# Side-chain swaps in a nanobody against a LysR-family helix-turn-helix protein

Target sequence: MGLDDALIFTRVVEQHSFTSAAVTLGMQKSTVSRRIAQLEERLGVRLLNRTTRKLRLTEVGQAYYERCRQIM

Starting nanobody (VHH) sequence: DVQLVESGGGLVQAGGSLRLSCAASGFTVSDYNMYWGRQAPGKGREWVSFIFTELDLTAYASSVKGRFTISRDNAKNTLYLQMNNLKPEDTALYYCAKIDLRGGQYYSSWGQGTQVTVSS

Folding the sequences together gives this model.
Amino acid sequence: MGLDDALIFTRVVEQHSFTSAAVTLGMQKSTVSRRIAQLEERLGVRLLNRTTRKLRLTEVGQAYYERCRQIM
Amino acid sequence: DVQLVESGGGLVQAGGSLRLSCAASGFTVSDYNMYWGRQAPGKGREWVSFIFTELDLTAYASSVKGRFTISRDNAKNTLYLQMNNLKPEDTALYYCAKIDLRGGQYYSSWGQGTQVTVSS
């Protein structure tokens, strides 16, 4: 569960794009977005800023990303 | 019958340290995402630190990162916040919270809080 979500989230962050991550992962963009929303719901916090056109990490999102890199 | 009891607050000089405890009953601390929050006089509540069940993940507000450490002791069913290099702006009522999902909605269960007062 967490490792798959960790990979998806990490790819979106590193590529600064839901679309680019979806292409790289062989997934639909809508599926990438849904999986990240489900991850945020499971954690009870936001990882990405949803209020801007640019992709931005929240403080918890940065911590999650850093942890994902350590594990992977 | 969830209960959270915070302790360890007090008056401390700037630069000092305190360790807050949150004794939990009615649930196992390692099964839930939990956090410390605080509320300064006349201010809204703000989160301070999270501890998550996934990935051994912890997170800190930028104002406390590098100074505060969240941890838990599963044998004692207790959550901790180690606070070092305290500043007057850290003065607040500190509370621990358990994040729960019921009916598809998230909500927090809080303790009564423990007062931390940092004098200059």
């Amino acid at each position: 569960m967490g490792l798959d979500d960790a990979l998806i989230f990490t790819r979106v962050v590193e590529q600064h794009s839901f679309t680019s991550a979806a292409v790289t992962l062989g997934m639909q963009k809508s599926t990438v977005s849904r999986r990240i929303a489900q991850l945020e719901e499971r954690l009870g916090v936001r990882l990405l800023n949803r209020t801007t056109r640019k992709l931005r990490l929240t403080e918890v999102g940065q911590a999650y990303y850093e942890r994902c890199r350590q594990i992977m | 019958d969830v209960q959270l009891v915070e302790s360890g607050g007090g008056l401390v000089q700037a630069g000092g340290s305190l360790r807050l405890s949150c004794a939990a009953s009615g649930f196992t601390v390692s099964d839930y995402n939990m956090y410390w929050g605080r509320q300064a006089p006349g201010k809204g509540r703000e989160w301070v630190s999270f501890i998550f069940t996934e990935l051994d993940l912890t997170a800190y507000a930028s104002s406390v990162k590098g100074r505060f450490t969240i941890s838990r002791d599963n044998a004692k069913n207790t959550l901790y916040l180690q606070m070092n290099n305290l500043k007057p702006e850290d003065t607040a009522l500190y509370y621990c919270a358990k994040i729960d999902l019921r009916g598809g909605q998230y909500y927090s269960s809080w303790g009564q809080g423990t007062q931390v007062t940092v004098s200059s």

The target was a LysR-family regulatory helix-turn-helix protein from Pseudomonadota, possibly a single domain of it. The site comprised a helix ending in Glu41, Arg42 and Leu43, the loop residues Gly44 and Val45, and another helix bearing Glu59, Val60, Ala63, Tyr64 and Arg67. Both chains are numbered sequentially, without an antibody numbering scheme. All structures and binding outcomes here were computed predictions, and none was measured experimentally.

## Glutamine in place of Leu55, phenylalanine in place of Ala59

Glutamine in place of Leu55 and phenylalanine in place of Ala59, both in the binder's CDR2, left its predicted hold on the target looser than at the start. Neither design could be placed reliably on the target, so contacts offered no explanation. The start remained the best design so far.

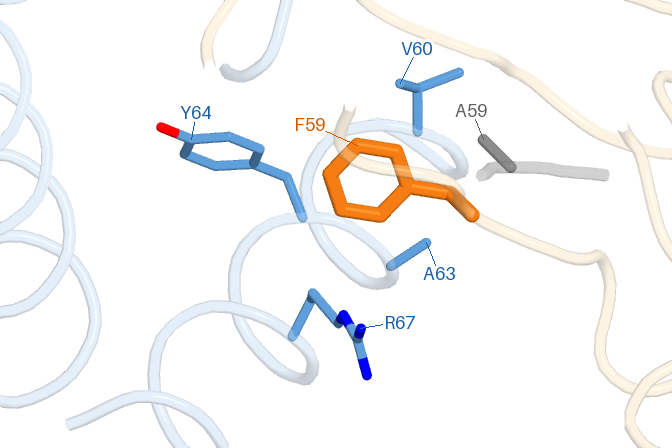
Phenylalanine in place of Ala59 near target Val60, Ala63, Tyr64 and Arg67, with the old side chain gray, the new one orange and target residues blue. Dashes in these pictures mark polar contacts in a single prediction; only those that persist from model to model count as bonds in the text.

## Isoleucine in place of Leu55

With isoleucine in place of the binder's Leu55, predicted affinity decreased relative to the start. The swap moved the side chain's branch closer to the backbone, but the binding geometry stayed uncertain and the cause was unclear. Leucine was retained.

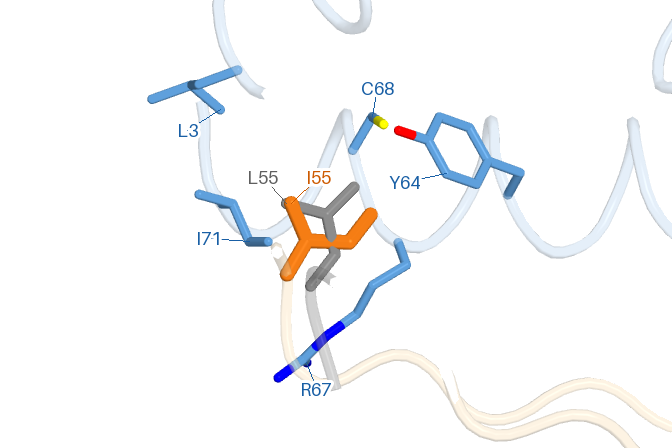
Isoleucine in place of Leu55, with target Leu3, Tyr64, Arg67, Cys68 and Ile71.

## Tyrosine in place of Leu101

The predicted binding verdict on tyrosine in place of Leu101, in CDR3, was steady against the start. Adding an aromatic ring and a hydroxyl did not settle where the nanobody sat, and the swap was set aside.

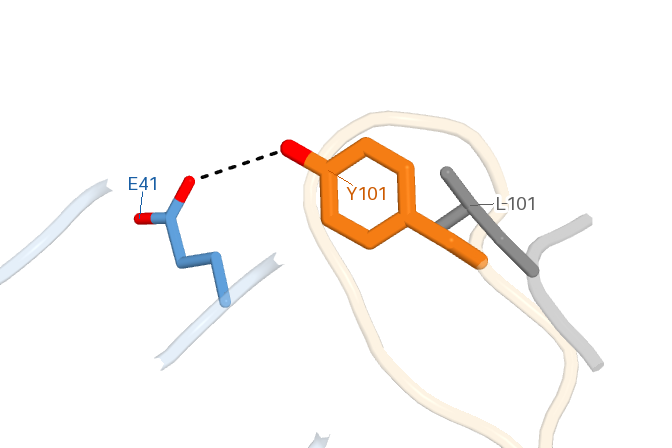
Tyrosine in place of Leu101, beside target Glu41.

## Methionine in place of Phe52, aspartate in place of Tyr106

Methionine in place of Phe52 in CDR2, with aspartate in place of Tyr106 in CDR3, left the modelled hold about as it was. The rings gave way to a flexible chain and a short acid, still without a dependable placement to interpret. Neither swap was kept.

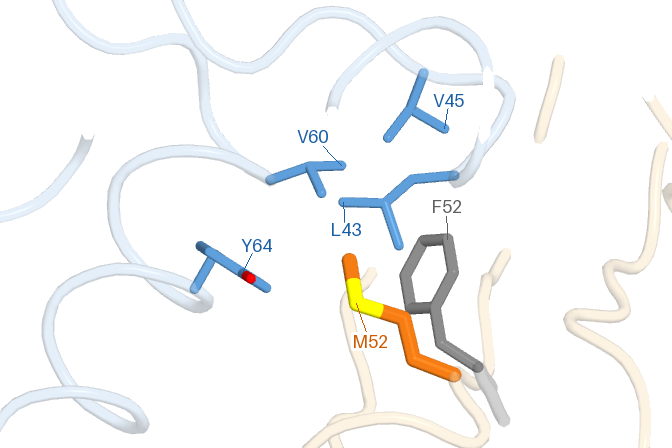
Methionine in place of Phe52, with target Leu43, Val45, Val60 and Tyr64.

## Leucine in place of Ala59

As a result of leucine in place of Ala59 in CDR2, predicted affinity increased greatly over the start. The nanobody now took a well-defined position, with Leu59 against target Ala63, Tyr64 and Arg67.

Those residues lie on neighboring helical turns and offer a methyl group, a ring and the hydrocarbon stem of an arginine. Leucine probably covered nonpolar surface that alanine was too short to reach. This variant became the best design so far.

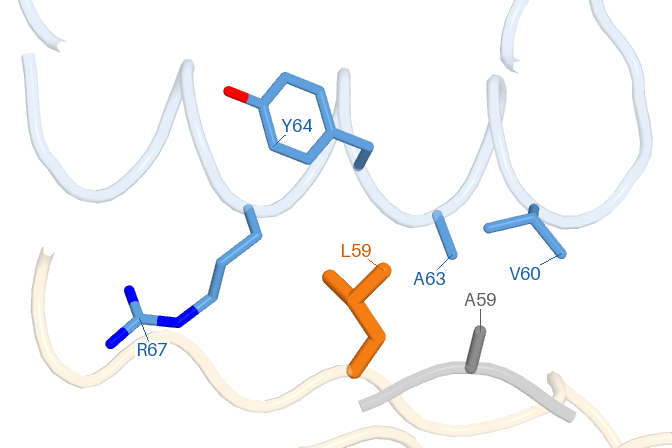
Leucine in place of Ala59, with target Val60, Ala63, Tyr64 and Arg67.

## Tyrosine in place of Phe50

Computed binding was steady with tyrosine in place of Phe50 in CDR2, compared with the Leu59 design. Either ring rested on target Val45 and Val60, suggesting that the ring did the work and the hydroxyl was merely tolerated. Phenylalanine stayed.

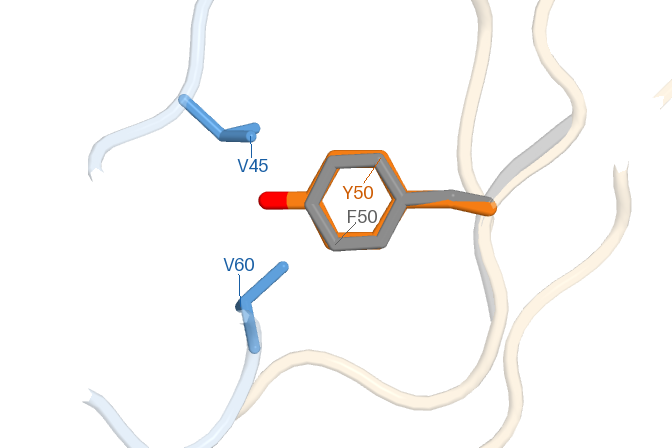
Tyrosine in place of Phe50, beside target Val45 and Val60.

## Tyrosine in place of Ile99

Tyrosine in place of Ile99 in CDR3 loosened the predicted hold relative to the best design so far. Isoleucine lay against target Gly44, whereas tyrosine also reached Val45. The wider contact did not help, perhaps because a rigid ring fitted poorly so near the target's loop backbone. The swap was dropped.

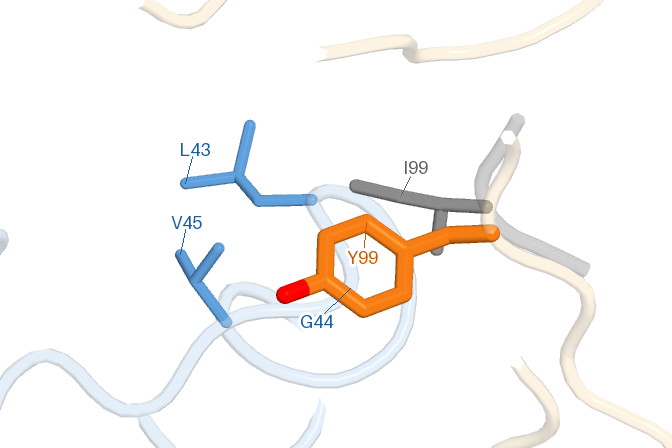
Tyrosine in place of Ile99, with target Leu43, Gly44 and Val45.

## Threonine in place of Phe50

With threonine in place of the binder's Phe50, expected affinity fell sharply. The ring had spanned target Val45 and Val60, but the small, polar threonine made no consistent contact.

CDR3 contacts shifted too. Binder Tyr106 lost its hydrogen bond to the target's Glu41 backbone and its packing against Glu41 and Gly44, while binder Leu101 picked up target Glu40, Gly44 and Arg46. Removing the ring apparently disturbed the interface beyond its own patch, and Phe50 was retained.

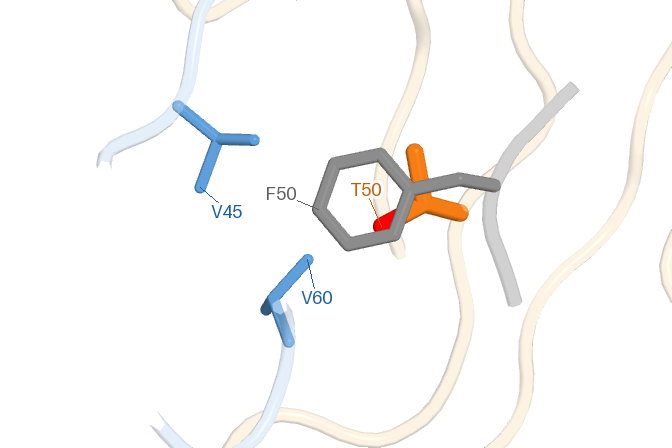
Threonine in place of Phe50, beside target Val45 and Val60.

## Valine in place of Ile99

The predicted verdict on valine in place of the binder's Ile99 was that binding worsened. Valine, one carbon smaller, still met target Gly44, but binder Tyr106 no longer rested against target Glu41. With tyrosine also unfavorable here, isoleucine's intermediate size and shape seemed to suit the space, and it stayed.

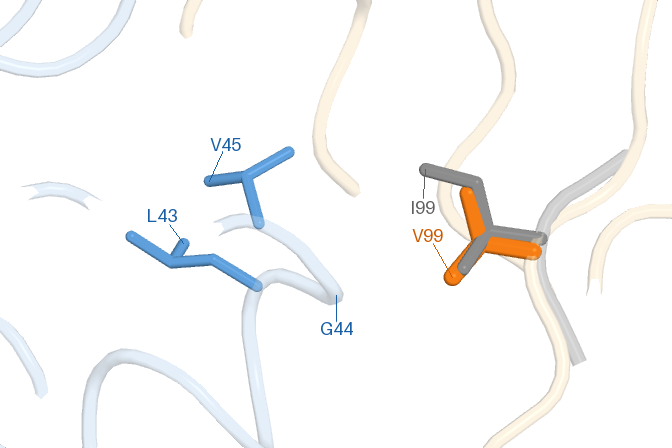
Valine in place of Ile99, with target Leu43, Gly44 and Val45.

## Valine in place of Leu101, serine in place of Tyr106

Valine in place of Leu101 and serine in place of Tyr106, both in CDR3, left the predicted hold tighter than that of the best design so far. Valine preserved leucine's contact with target Glu41. Tyrosine had hydrogen-bonded to the backbone of target Glu40 and Glu41 and leaned on Glu41 and Gly44. Serine kept the Gly44 contact and bonded to that residue's backbone instead.

Glycine leaves its backbone accessible, and the smaller side chains may have let CDR3 settle against it, although neither swap was tested alone. Both were carried forward with Leu59.

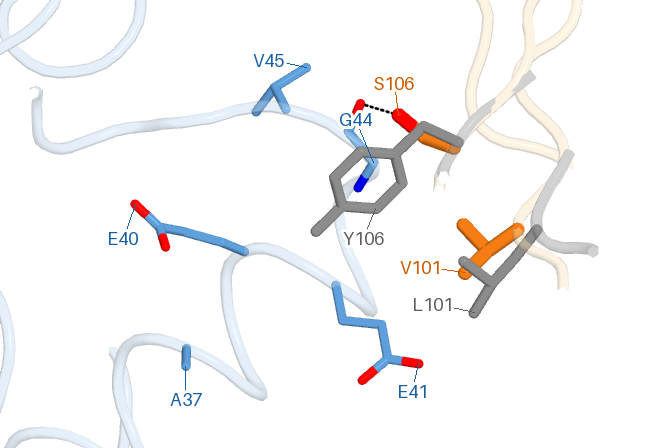
Serine in place of Tyr106 and valine in place of Leu101, with target Ala37, Glu40, Glu41, Gly44 and Val45.

## Histidine in place of Glu54, valine in place of Leu57

As a result of histidine in place of Glu54 and valine in place of Leu57, both in CDR2, computed affinity decreased from the new best design so far. Glutamate had formed a salt bridge with target Arg42. Histidine gave that up, touching target Met1, Leu43 and Tyr64 and hydrogen-bonding to Tyr64. Leucine had lain against target Tyr64 and Arg67, whereas valine only grazed them and Ile71.

The lost charge pair, the thinner packing or both could have been responsible. Neither swap was kept.

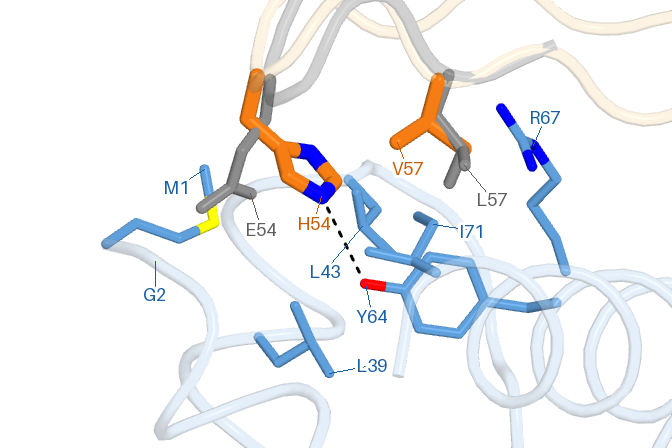
Histidine in place of Glu54 and valine in place of Leu57, with target residues including Met1, Leu43, Tyr64, Arg67 and Ile71.

## Glycine in place of Leu59, methionine in place of Val101

Modelled binding worsened greatly with glycine in place of Leu59 and methionine in place of Val101 in the binder. Leucine had covered target Ala63, Tyr64 and Arg67, and valine had met Glu41, but the variant could no longer be positioned reliably. Losing the leucine side chain was a plausible cause, though methionine's share could not be separated. Both swaps were discarded.

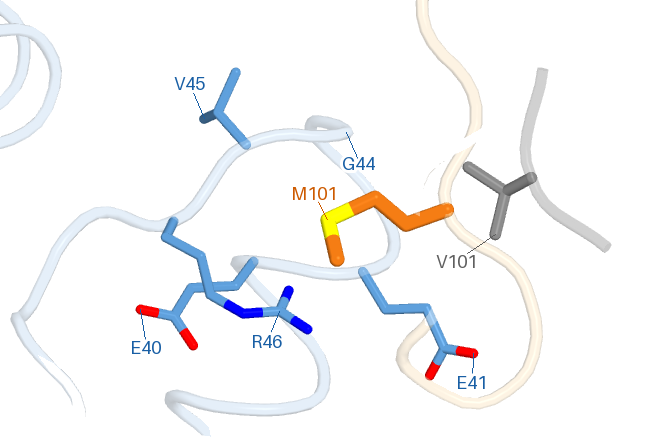
Methionine in place of Val101, with target Glu40, Glu41, Gly44, Val45 and Arg46.

## Arginine in place of Ser106

Arginine in place of Ser106 left the binder's predicted hold essentially as it was. Like serine, arginine touched target Gly44 and hydrogen-bonded to its backbone. This interaction apparently did not require a small side chain. Serine remained.

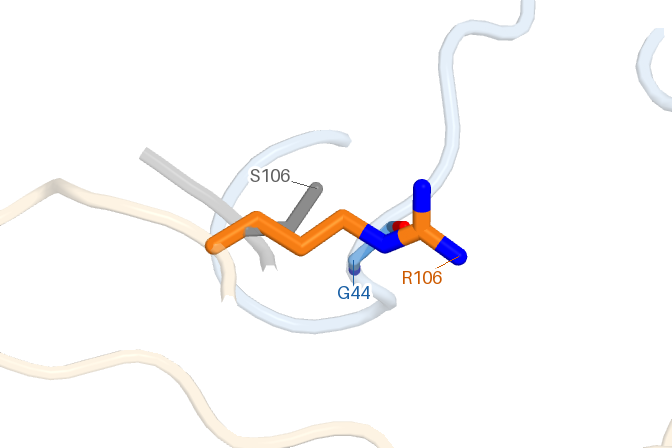
Arginine in place of Ser106, beside target Gly44.

## Valine in place of Phe50, methionine in place of Leu57

With valine in place of Phe50 and methionine in place of Leu57 in CDR2, predicted affinity dropped steeply. Methionine maintained leucine's contacts with target Tyr64 and Arg67, but valine lost the ring's contacts with Val45 and Val60. Binder Ser106 also lost its hydrogen bond to target Gly44, and a new salt bridge from binder Lys65 to target Glu66 did not compensate.

The resemblance to the threonine variant pointed to the missing ring, without excluding a cost from methionine. The pair was rejected.

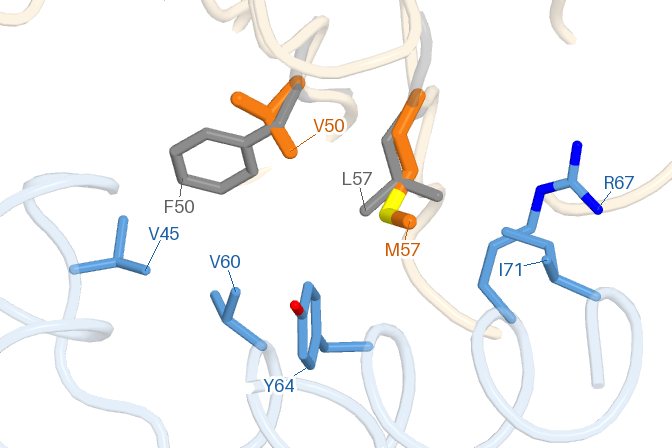
Methionine in place of Leu57 and valine in place of Phe50, with target Val45, Val60, Tyr64, Arg67 and Ile71.

## Serine in place of Asp100

The computed verdict on serine in place of Asp100 in CDR3 was steady binding. Neither residue engaged the target consistently, which probably explained why removing the charge mattered little. The swap was not adopted.

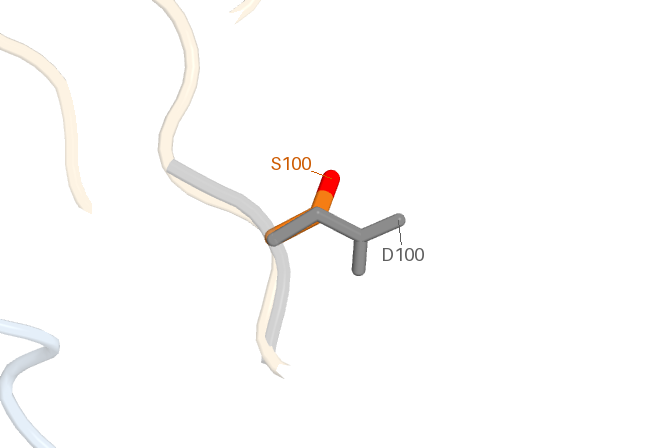
Serine in place of Asp100, with no target residue near enough to be drawn.

## Methionine in place of Leu59

Methionine in place of Leu59 left the binder's expected hold looser than in the best design so far. It kept leucine's contacts with target Ala63 and Tyr64 but not Arg67. The backbone of binder Thr58 gained a hydrogen bond to that arginine, while the binder's framework Trp47 lost its bond to target Glu59. Branched leucine seemed to fit this helix better than a flexible chain of similar bulk, and it stayed.

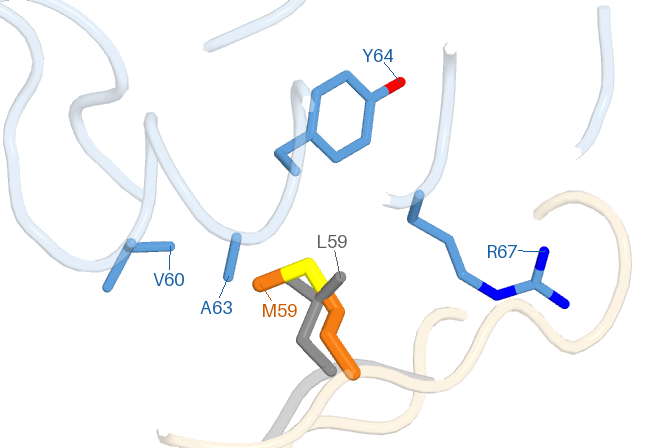
Methionine in place of Leu59, with target Val60, Ala63, Tyr64 and Arg67.

## Alanine in place of Leu59

As a result of alanine in place of the binder's Leu59, modelled affinity decreased greatly. Of leucine's target partners, alanine only brushed Ala63. Binder Trp47 lost its hydrogen bond to target Glu59 and its contact with Ala63, and binder Ser106 lost its bond to target Gly44.

Binder Phe52, Glu54 and Leu55 gained contacts with target Val60, Leu43 and Tyr64, respectively, without making up the loss. This single reversal suggested that Leu59 also supported interactions elsewhere in the interface, and it was not kept.

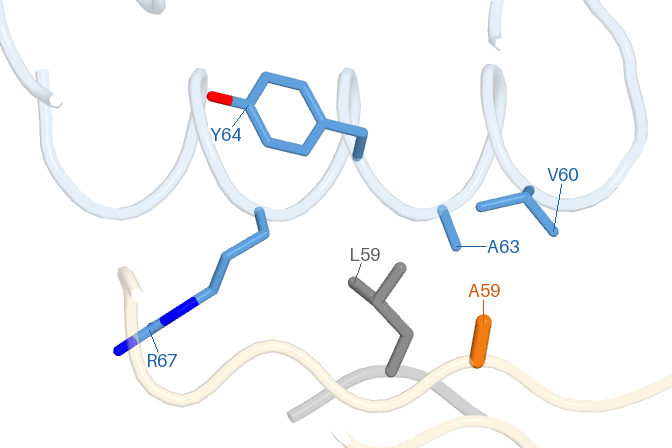
Alanine in place of Leu59, with target Val60, Ala63, Tyr64 and Arg67.

## Glycine in place of Ser30

Predicted binding held steady with glycine in place of Ser30 in CDR1. The position had no lasting contact with the target before or after, and serine was retained.

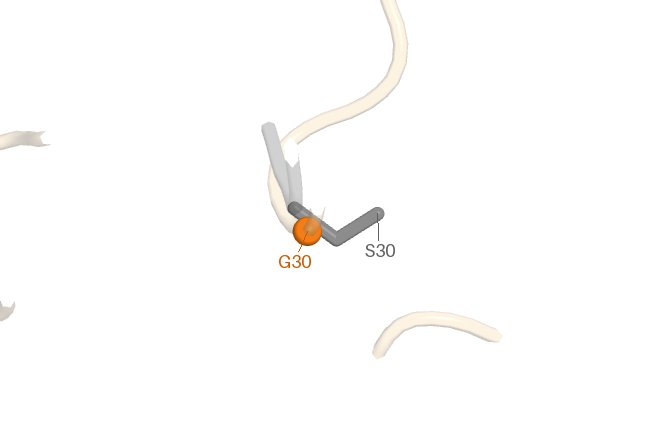
Glycine in place of Ser30, with no target residue close enough to show.

## Leucine at 59, valine at 101 and serine at 106 together

The best design overall carried leucine in place of Ala59, valine in place of Leu101 and serine in place of Tyr106. It was predicted to bind far better than the start, with a confidently modelled interface.

Final sequence: DVQLVESGGGLVQAGGSLRLSCAASGFTVSDYNMYWGRQAPGKGREWVSFIFTELDLTLYASSVKGRFTISRDNAKNTLYLQMNNLKPEDTALYYCAKIDVRGGQSYSSWGQGTQVTVSS

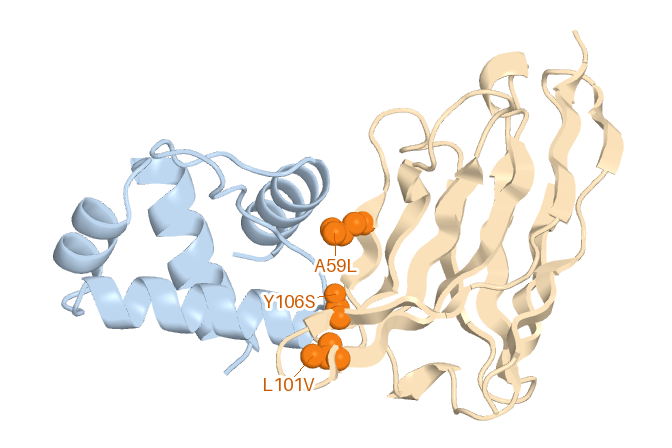
The whole final complex, with the target pale blue, the binder pale orange and the changed side chains Leu59, Val101 and Ser106 as orange spheres.

## What the predictions favored against this target

The clearest preferences were for nonpolar side chains of particular shapes. Binder position 59 favored leucine against target Ala63, Tyr64 and Arg67. Position 50 favored phenylalanine or tyrosine across target Val45 and Val60, and position 99 favored isoleucine against target Gly44. Binder Trp47, Phe52 and Leu57 extended this surface, though none was varied alone.

Polar contacts accompanied that core. Binder Glu54 paired with target Arg42, and binder Trp47 bonded to target Glu59. Binder Asn33 bonded to the target backbone at Arg42 and Leu43, and the backbone of binder Gly104 to target Glu41. Their separate contributions were not established. In CDR3, Val101 and Ser106 were favored as a pair, with arginine serving about as well at 106. Binder positions 30 and 100 tolerated the swaps tried.

The predictions argued against small residues at binder positions 50 and 59, methionine at 59, valine or tyrosine at 99, and histidine at 54 combined with valine at 57. Isoleucine at 55 was also unfavorable in the starting design. Above all, they favored preserving the fit at 50, 59 and 99, since contacts gained when it was disturbed did not repay the loss.